# Fitting a nanobody to the toxin RelE

A protein surface that mixes exposed hydrophobic groups with charged ones poses an awkward problem. A binder has to cover the oily patches while leaving each polar group with either a partner or access to water. This site on RelE, a bacterial addiction module toxin, is such a surface, with aromatic rings and valines lying among arginines and loop backbone.

The target sequence: MTSVPLWELRISKVVEKSVRRAPRPDRERLLHALDDMRQNPFTGDVARLKGEPSTFRRRVGDWRVLFDVYVSHRIVEVVAIVRRTTTTHRHR

The starting binder, a nanobody of 116 residues: QVQLQESGGGLVQAGGSLRLSCAASGNTSSIVFMGWYRQAPGKEREFVAGIIYGVTNYADSVKGRFTISRDNAKNTVYLQMNSLKPEDTAVYYCAAVDEVRLDLYWGQGTQVTVSS

Numbering runs sequentially along each chain and follows no antibody scheme. All structures and outcomes here are computed, not measured.

At the start, binder residues F33, I52 and V97, from the loops CDR1, CDR2 and CDR3 respectively, converge on target F42. The framework contributes too: binder Y37 hydrogen-bonds to the target backbone, and binder E44 forms a salt bridge with target R59. In each round, a script makes substitutions in the incumbent, the best design so far, and the variant is compared with it.

## Round 1: E99I

Binder E99, in CDR3, rests against target V71 and is changed to isoleucine. The variant ranks lower than the incumbent.

No reliable model of the complex emerges, so the new contacts are unknown. Isoleucine looks like a natural partner for valine, but this position may be partly exposed and better served by a flexible chain with a polar tip.

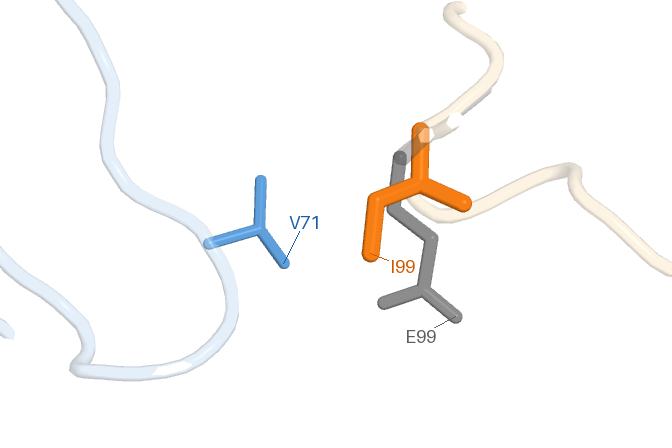
E99I beside target V71, with the old side chain in gray, the new one in orange and target residues in blue. Dashes in these pictures mark polar contacts in a single prediction; only those that persist from model to model count as bonds in the text.

## Round 2: Y53R and E99L

In CDR2, Y53 lies against target L6 and R74. It becomes arginine, while binder E99, next to target V71, becomes leucine. Predicted binding is much weaker.

The binder's placement is uncertain. Trading an aromatic ring for a positive charge near target R74 could be costly, but the effects of the two substitutions cannot be separated.

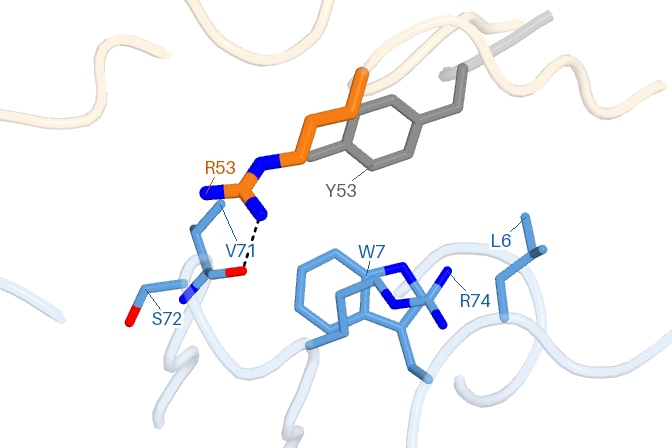
Y53R with target L6, W7, V71, S72 and R74.

## Round 3: L104S

Serine replaces L104, a CDR3 residue that only grazes target V46, A47 and R48. The calculation strongly disfavors the change.

There is no trustworthy structure to inspect, and such light contacts do not explain so large a loss. The leucine may shelter the edge of the interface or help CDR3 hold its shape.

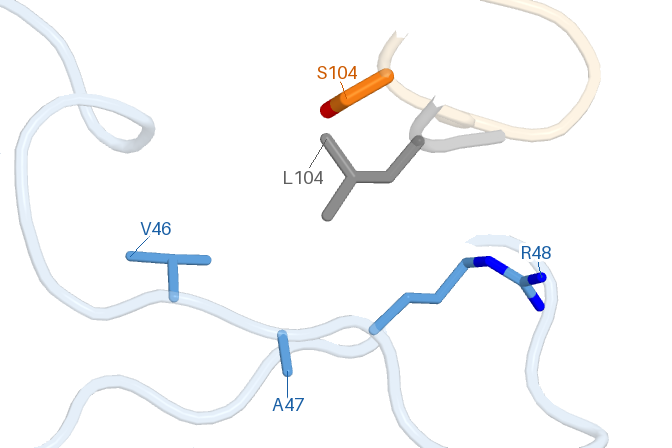
L104S near target V46, A47 and R48.

## Round 4: I52T

I52 in CDR2 nestles against target W7, N40 and F42. Threonine in its place is predicted to impair binding severely.

The variant cannot be placed with confidence. Threonine branches as isoleucine does, but it is shorter and carries a hydroxyl, which probably makes it a poor filler beside two aromatic side chains.

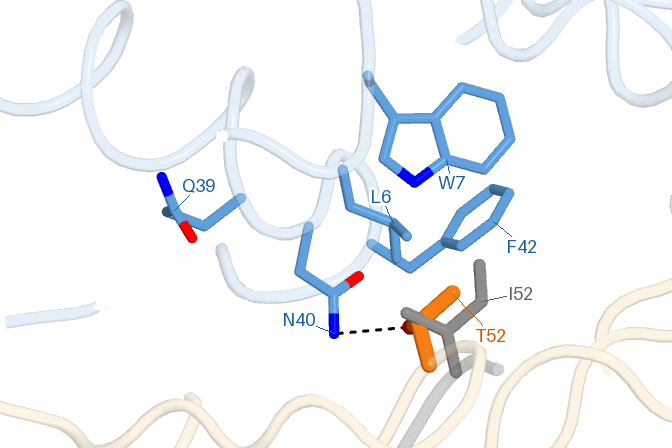
I52T among target L6, W7, Q39, N40 and F42.

## Round 5: N57D

Binder N57, also in CDR2, hydrogen-bonds to target N40 and touches T43. With aspartate here, the design ranks far lower.

Its contacts are unresolved, but chemistry suggests a reason. Aspartate has nearly the same shape as asparagine, yet its side chain cannot donate a hydrogen bond, and its charge is expensive to remove from water.

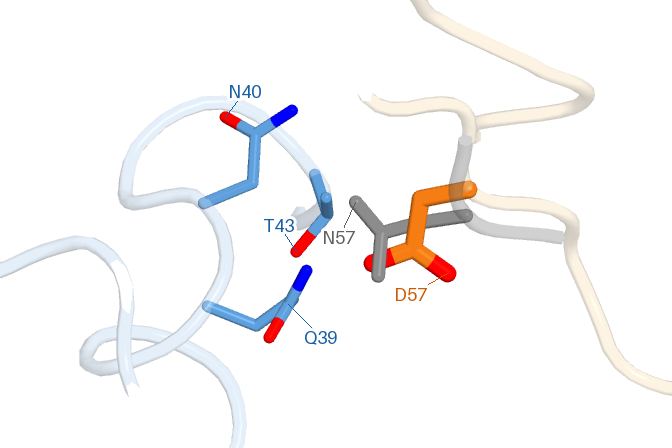
N57D with target Q39, N40 and T43.

## Round 6: R101N

R101 in CDR3, which makes only glancing contact with target R48, becomes asparagine. Predicted affinity is lower.

No dependable pose results, and the original contact offers little explanation. Removing a positive charge near another arginine might seem helpful, so R101 may have a separate role in supporting the loop's conformation.

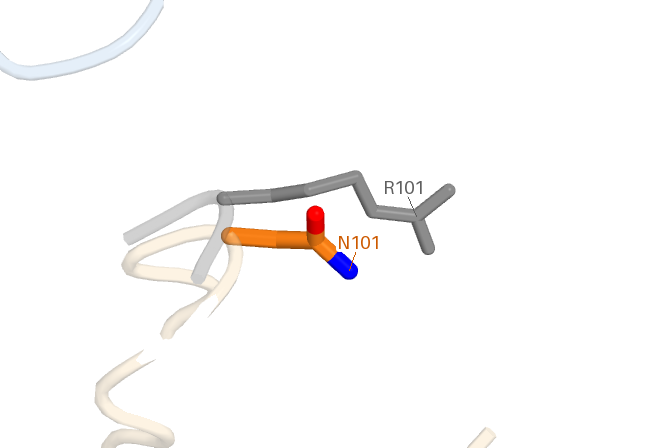
R101N, with no target residue close enough to be drawn.

## Round 7: L104P

Binder L104, at the fringe of target V46, A47 and R48, is now changed to proline. This is predicted to impair binding greatly.

The complex again has no well-defined arrangement. Proline restricts the backbone and removes its amide hydrogen, which could distort CDR3. Like serine, it also lacks leucine's hydrophobic reach.

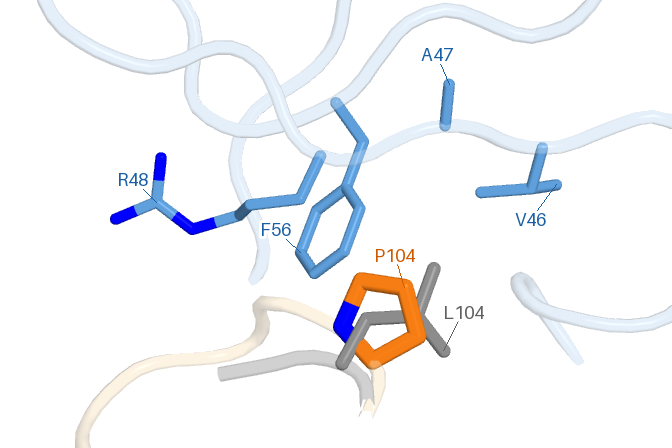
L104P laid onto the incumbent's pose, with target V46, A47, R48 and F56.

## Round 8: E99V

Valine takes the place of binder E99, the CDR3 neighbor of target V71. The substitution is disfavored by the calculation.

Although the new contacts cannot be read, the result echoes E99I. A hydrophobic side chain that branches close to the backbone seems a poor match for this position.

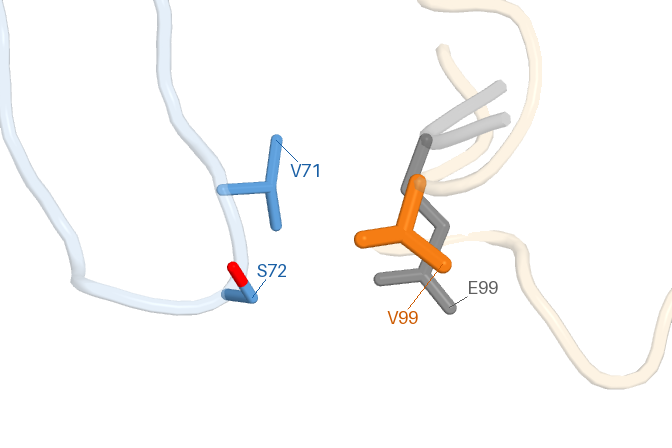
E99V beside target V71 and S72.

## Round 9: N57K

Lysine replaces binder N57, whose amide bonds to target N40 alongside T43. Predicted binding is weaker, and the starting design remains the incumbent.

The calculation settles on no convincing pose. Lysine can donate hydrogen bonds, but it is long and charged. Since either charge does worse here, a compact neutral amide is probably what fits.

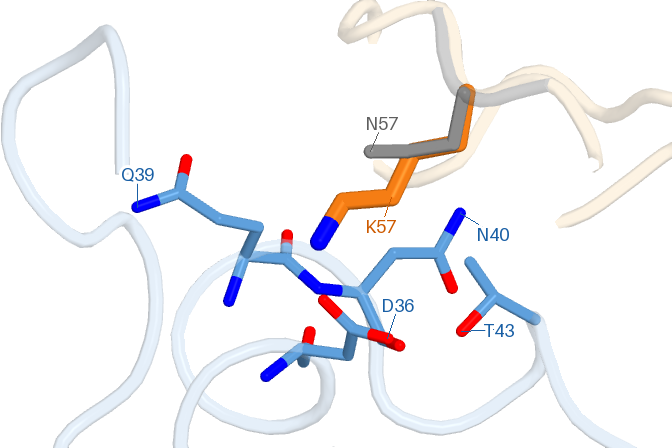
N57K laid onto the incumbent's pose, with target D36, Q39, N40 and T43.

## Round 10: V55R and E99K

V55 in CDR2, which just brushes target L6, becomes arginine. Binder E99, against target V71, becomes lysine. The pair ranks higher, and both substitutions enter the new incumbent.

Binder R55 lies along target V4 and L6 and hydrogen-bonds to the backbone of V4. Arginine plausibly suits this spot because its long stem covers hydrophobic groups while its tip reaches a carbonyl. Binder K99 keeps the contact with target V71 and, like glutamate, is flexible with a polar end. The new contacts belong to R55, but neither substitution is tested alone, so neither can claim the gain.

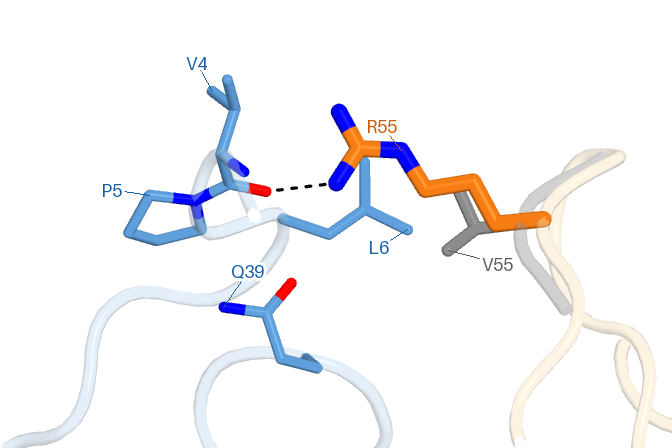
V55R with target V4, P5, L6 and Q39.

## Round 11: F33Y

F33 in CDR1 presses against target N40 and F42, and tyrosine adds a hydroxyl to its ring. Predicted affinity is higher, so Y33 is carried forward.

The ring keeps the same partners, while binder N57 now packs against target N40 as well as bonding to it. No hydrogen bond from the new hydroxyl to the target appears, so the benefit may come from a subtle settling of neighboring residues.

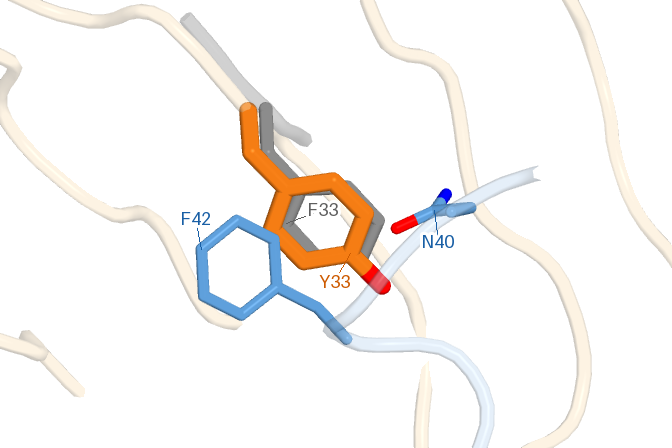
F33Y against target N40 and F42.

## Round 12: I52V

Valine shortens binder I52 by one carbon where it meets target W7, N40 and F42. This variant ranks lower, and isoleucine stays.

V52 still touches target N40 but loses both aromatic partners. Elsewhere, binder N57 loses target T43, while binder Y53 gains packing and a backbone hydrogen bond with target V71. Together with I52T, this suggests that the position needs isoleucine's full hydrophobic length.

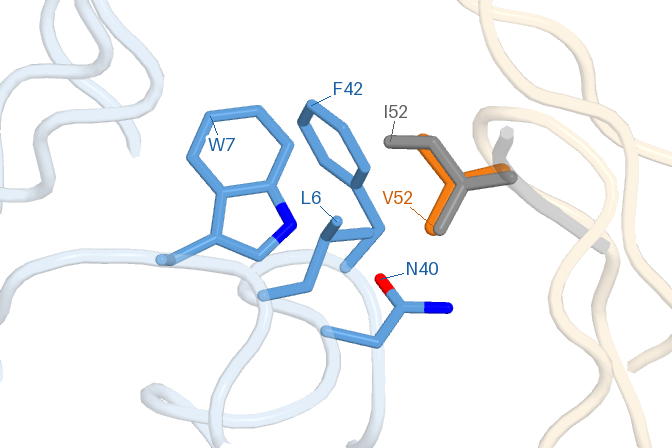
I52V with target L6, W7, N40 and F42.

## Round 13: N57I and L104M

Binder N57, bonded to target N40 and touching T43, becomes isoleucine. Binder L104, which in the incumbent sits against target A47 and R48, becomes methionine. The combination is heavily disfavored by the calculation.

I57 contacts target Q39, N40 and T43 without the hydrogen bond, and M104 shifts to target V46. Binder Y53 gains a bond to the backbone of target V71, but binder E44 and I52 lose their packing against target R59 and N40, respectively. Losing the amide is a plausible cause, though the methionine may share responsibility.

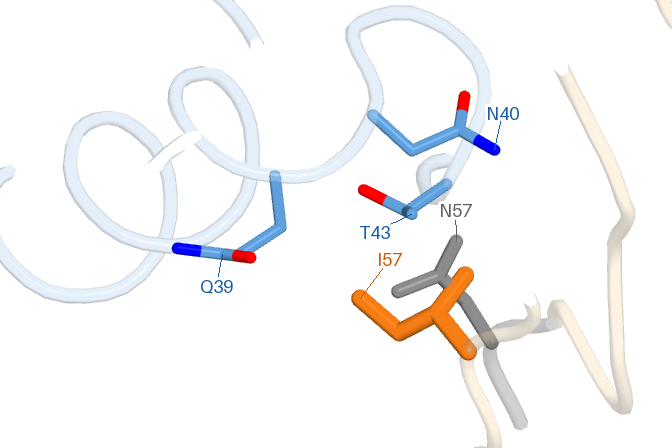
N57I beside target Q39, N40 and T43.

## Round 14: R101Y and L104Q

In the incumbent, the backbone of binder R101 hydrogen-bonds to target R48, and binder L104 leans on target A47 and R48. They become tyrosine and glutamine, respectively. Predicted binding is far weaker.

With no credible pose and two simultaneous changes, the cause is unclear. A polar residue at position 104 may hurt here, as serine did.

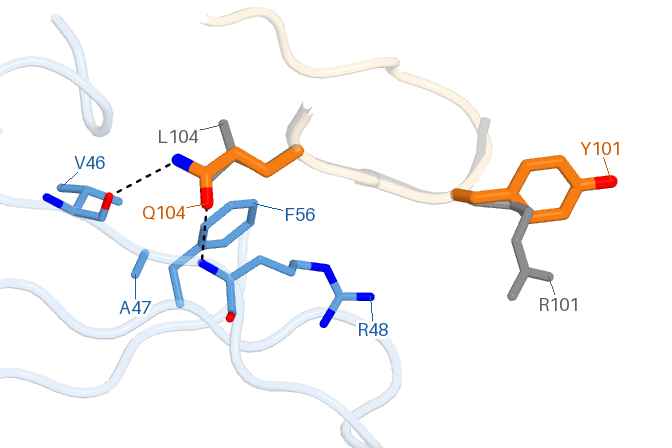
L104Q and R101Y with target V46, A47, R48 and F56.

## Round 15: Y33R and R101Y

Arginine replaces binder Y33, the ring against target N40 and F42. Tyrosine replaces binder R101, whose backbone bonds to target R48. The design ranks far below the incumbent.

The modelled nanobody adopts a different pose. Its R33 forms salt bridges with target E52 and D68 and a hydrogen bond with target T55, while its Y101 skims target T88 and H89. Losing the ring may undermine the original interface, though R101Y could also contribute. Attractive contacts in a new pose need not make up for the ones left behind.

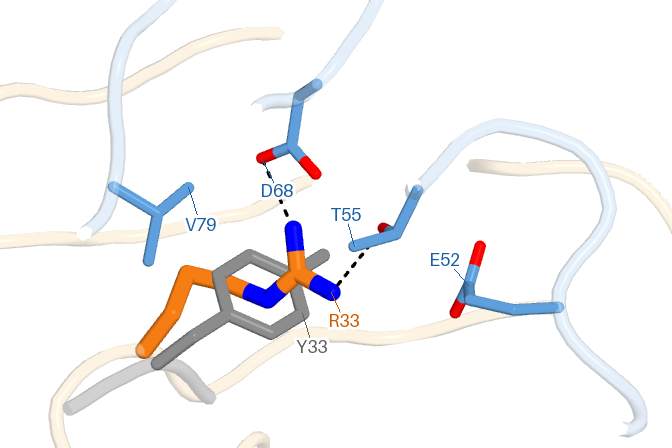
Y33R with the old binder laid onto the new pose, showing target E52, T55, D68 and V79.

## Round 16: V32F

V32 in CDR1 scarcely reaches target V71 and is enlarged to phenylalanine. The substitution is predicted to improve binding and is kept.

F32 packs against target W7, F42 and V71. The ring probably fills hydrophobic space that valine leaves open, extending the cluster in which binder I52 already takes part.

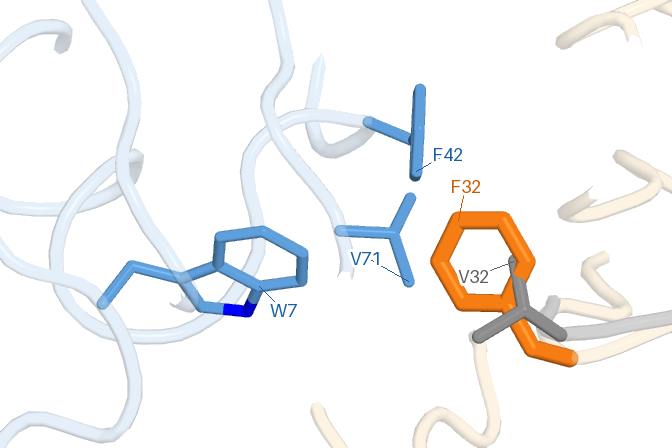
V32F with target W7, F42 and V71.

## The design with V32F, F33Y, V55R and E99K

The best design overall carries these four substitutions. It ranks far higher than the start, and its interface is predicted with confidence.

Its sequence: QVQLQESGGGLVQAGGSLRLSCAASGNTSSIFYMGWYRQAPGKEREFVAGIIYGRTNYADSVKGRFTISRDNAKNTVYLQMNSLKPEDTAVYYCAAVDKVRLDLYWGQGTQVTVSS

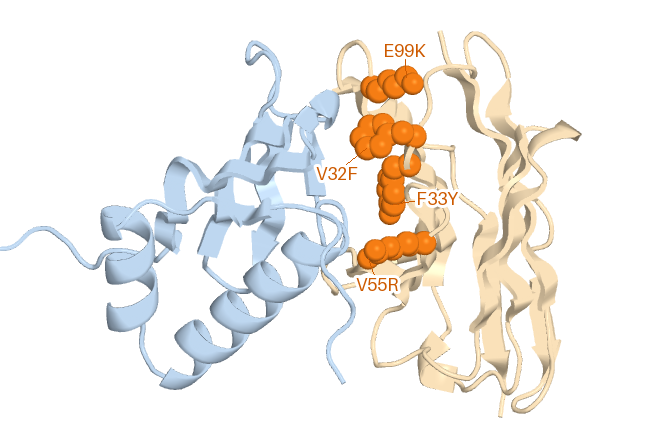
The whole complex, with the target in pale blue, the binder in pale orange and the side chains that differ from the start as orange spheres.

## What RelE wants from a binder

The predictions favor thorough hydrophobic coverage of target W7, F42 and V71. The binder supplies it with aromatic rings at positions 32 and 33, isoleucine at 52 and valine at 97. In CDR3, L102 covers target F56 and V69, and L104 lies along target V46 to R48. Every variant that replaces L104 ranks far lower.

Around this core, the calculation favors well-placed polar groups: a neutral amide at binder position 57 for target N40, and backbone hydrogen bonds from binder R101 and L102 to target R48. Long, positively charged side chains at 55 and 99 are favored as a pair. Framework residues Y37, E44, R45 and F47 add hydrogen bonding, salt bridges and packing in the model, although no round tests them.

The predictions argue against shrinking binder position 52 or making it polar, charging 57, shortening R101 to asparagine, or putting a branched hydrophobic residue at 99. Added hydrophobic bulk is favored where it reaches the target's aromatic patch, with the surrounding hydrogen bonds largely preserved.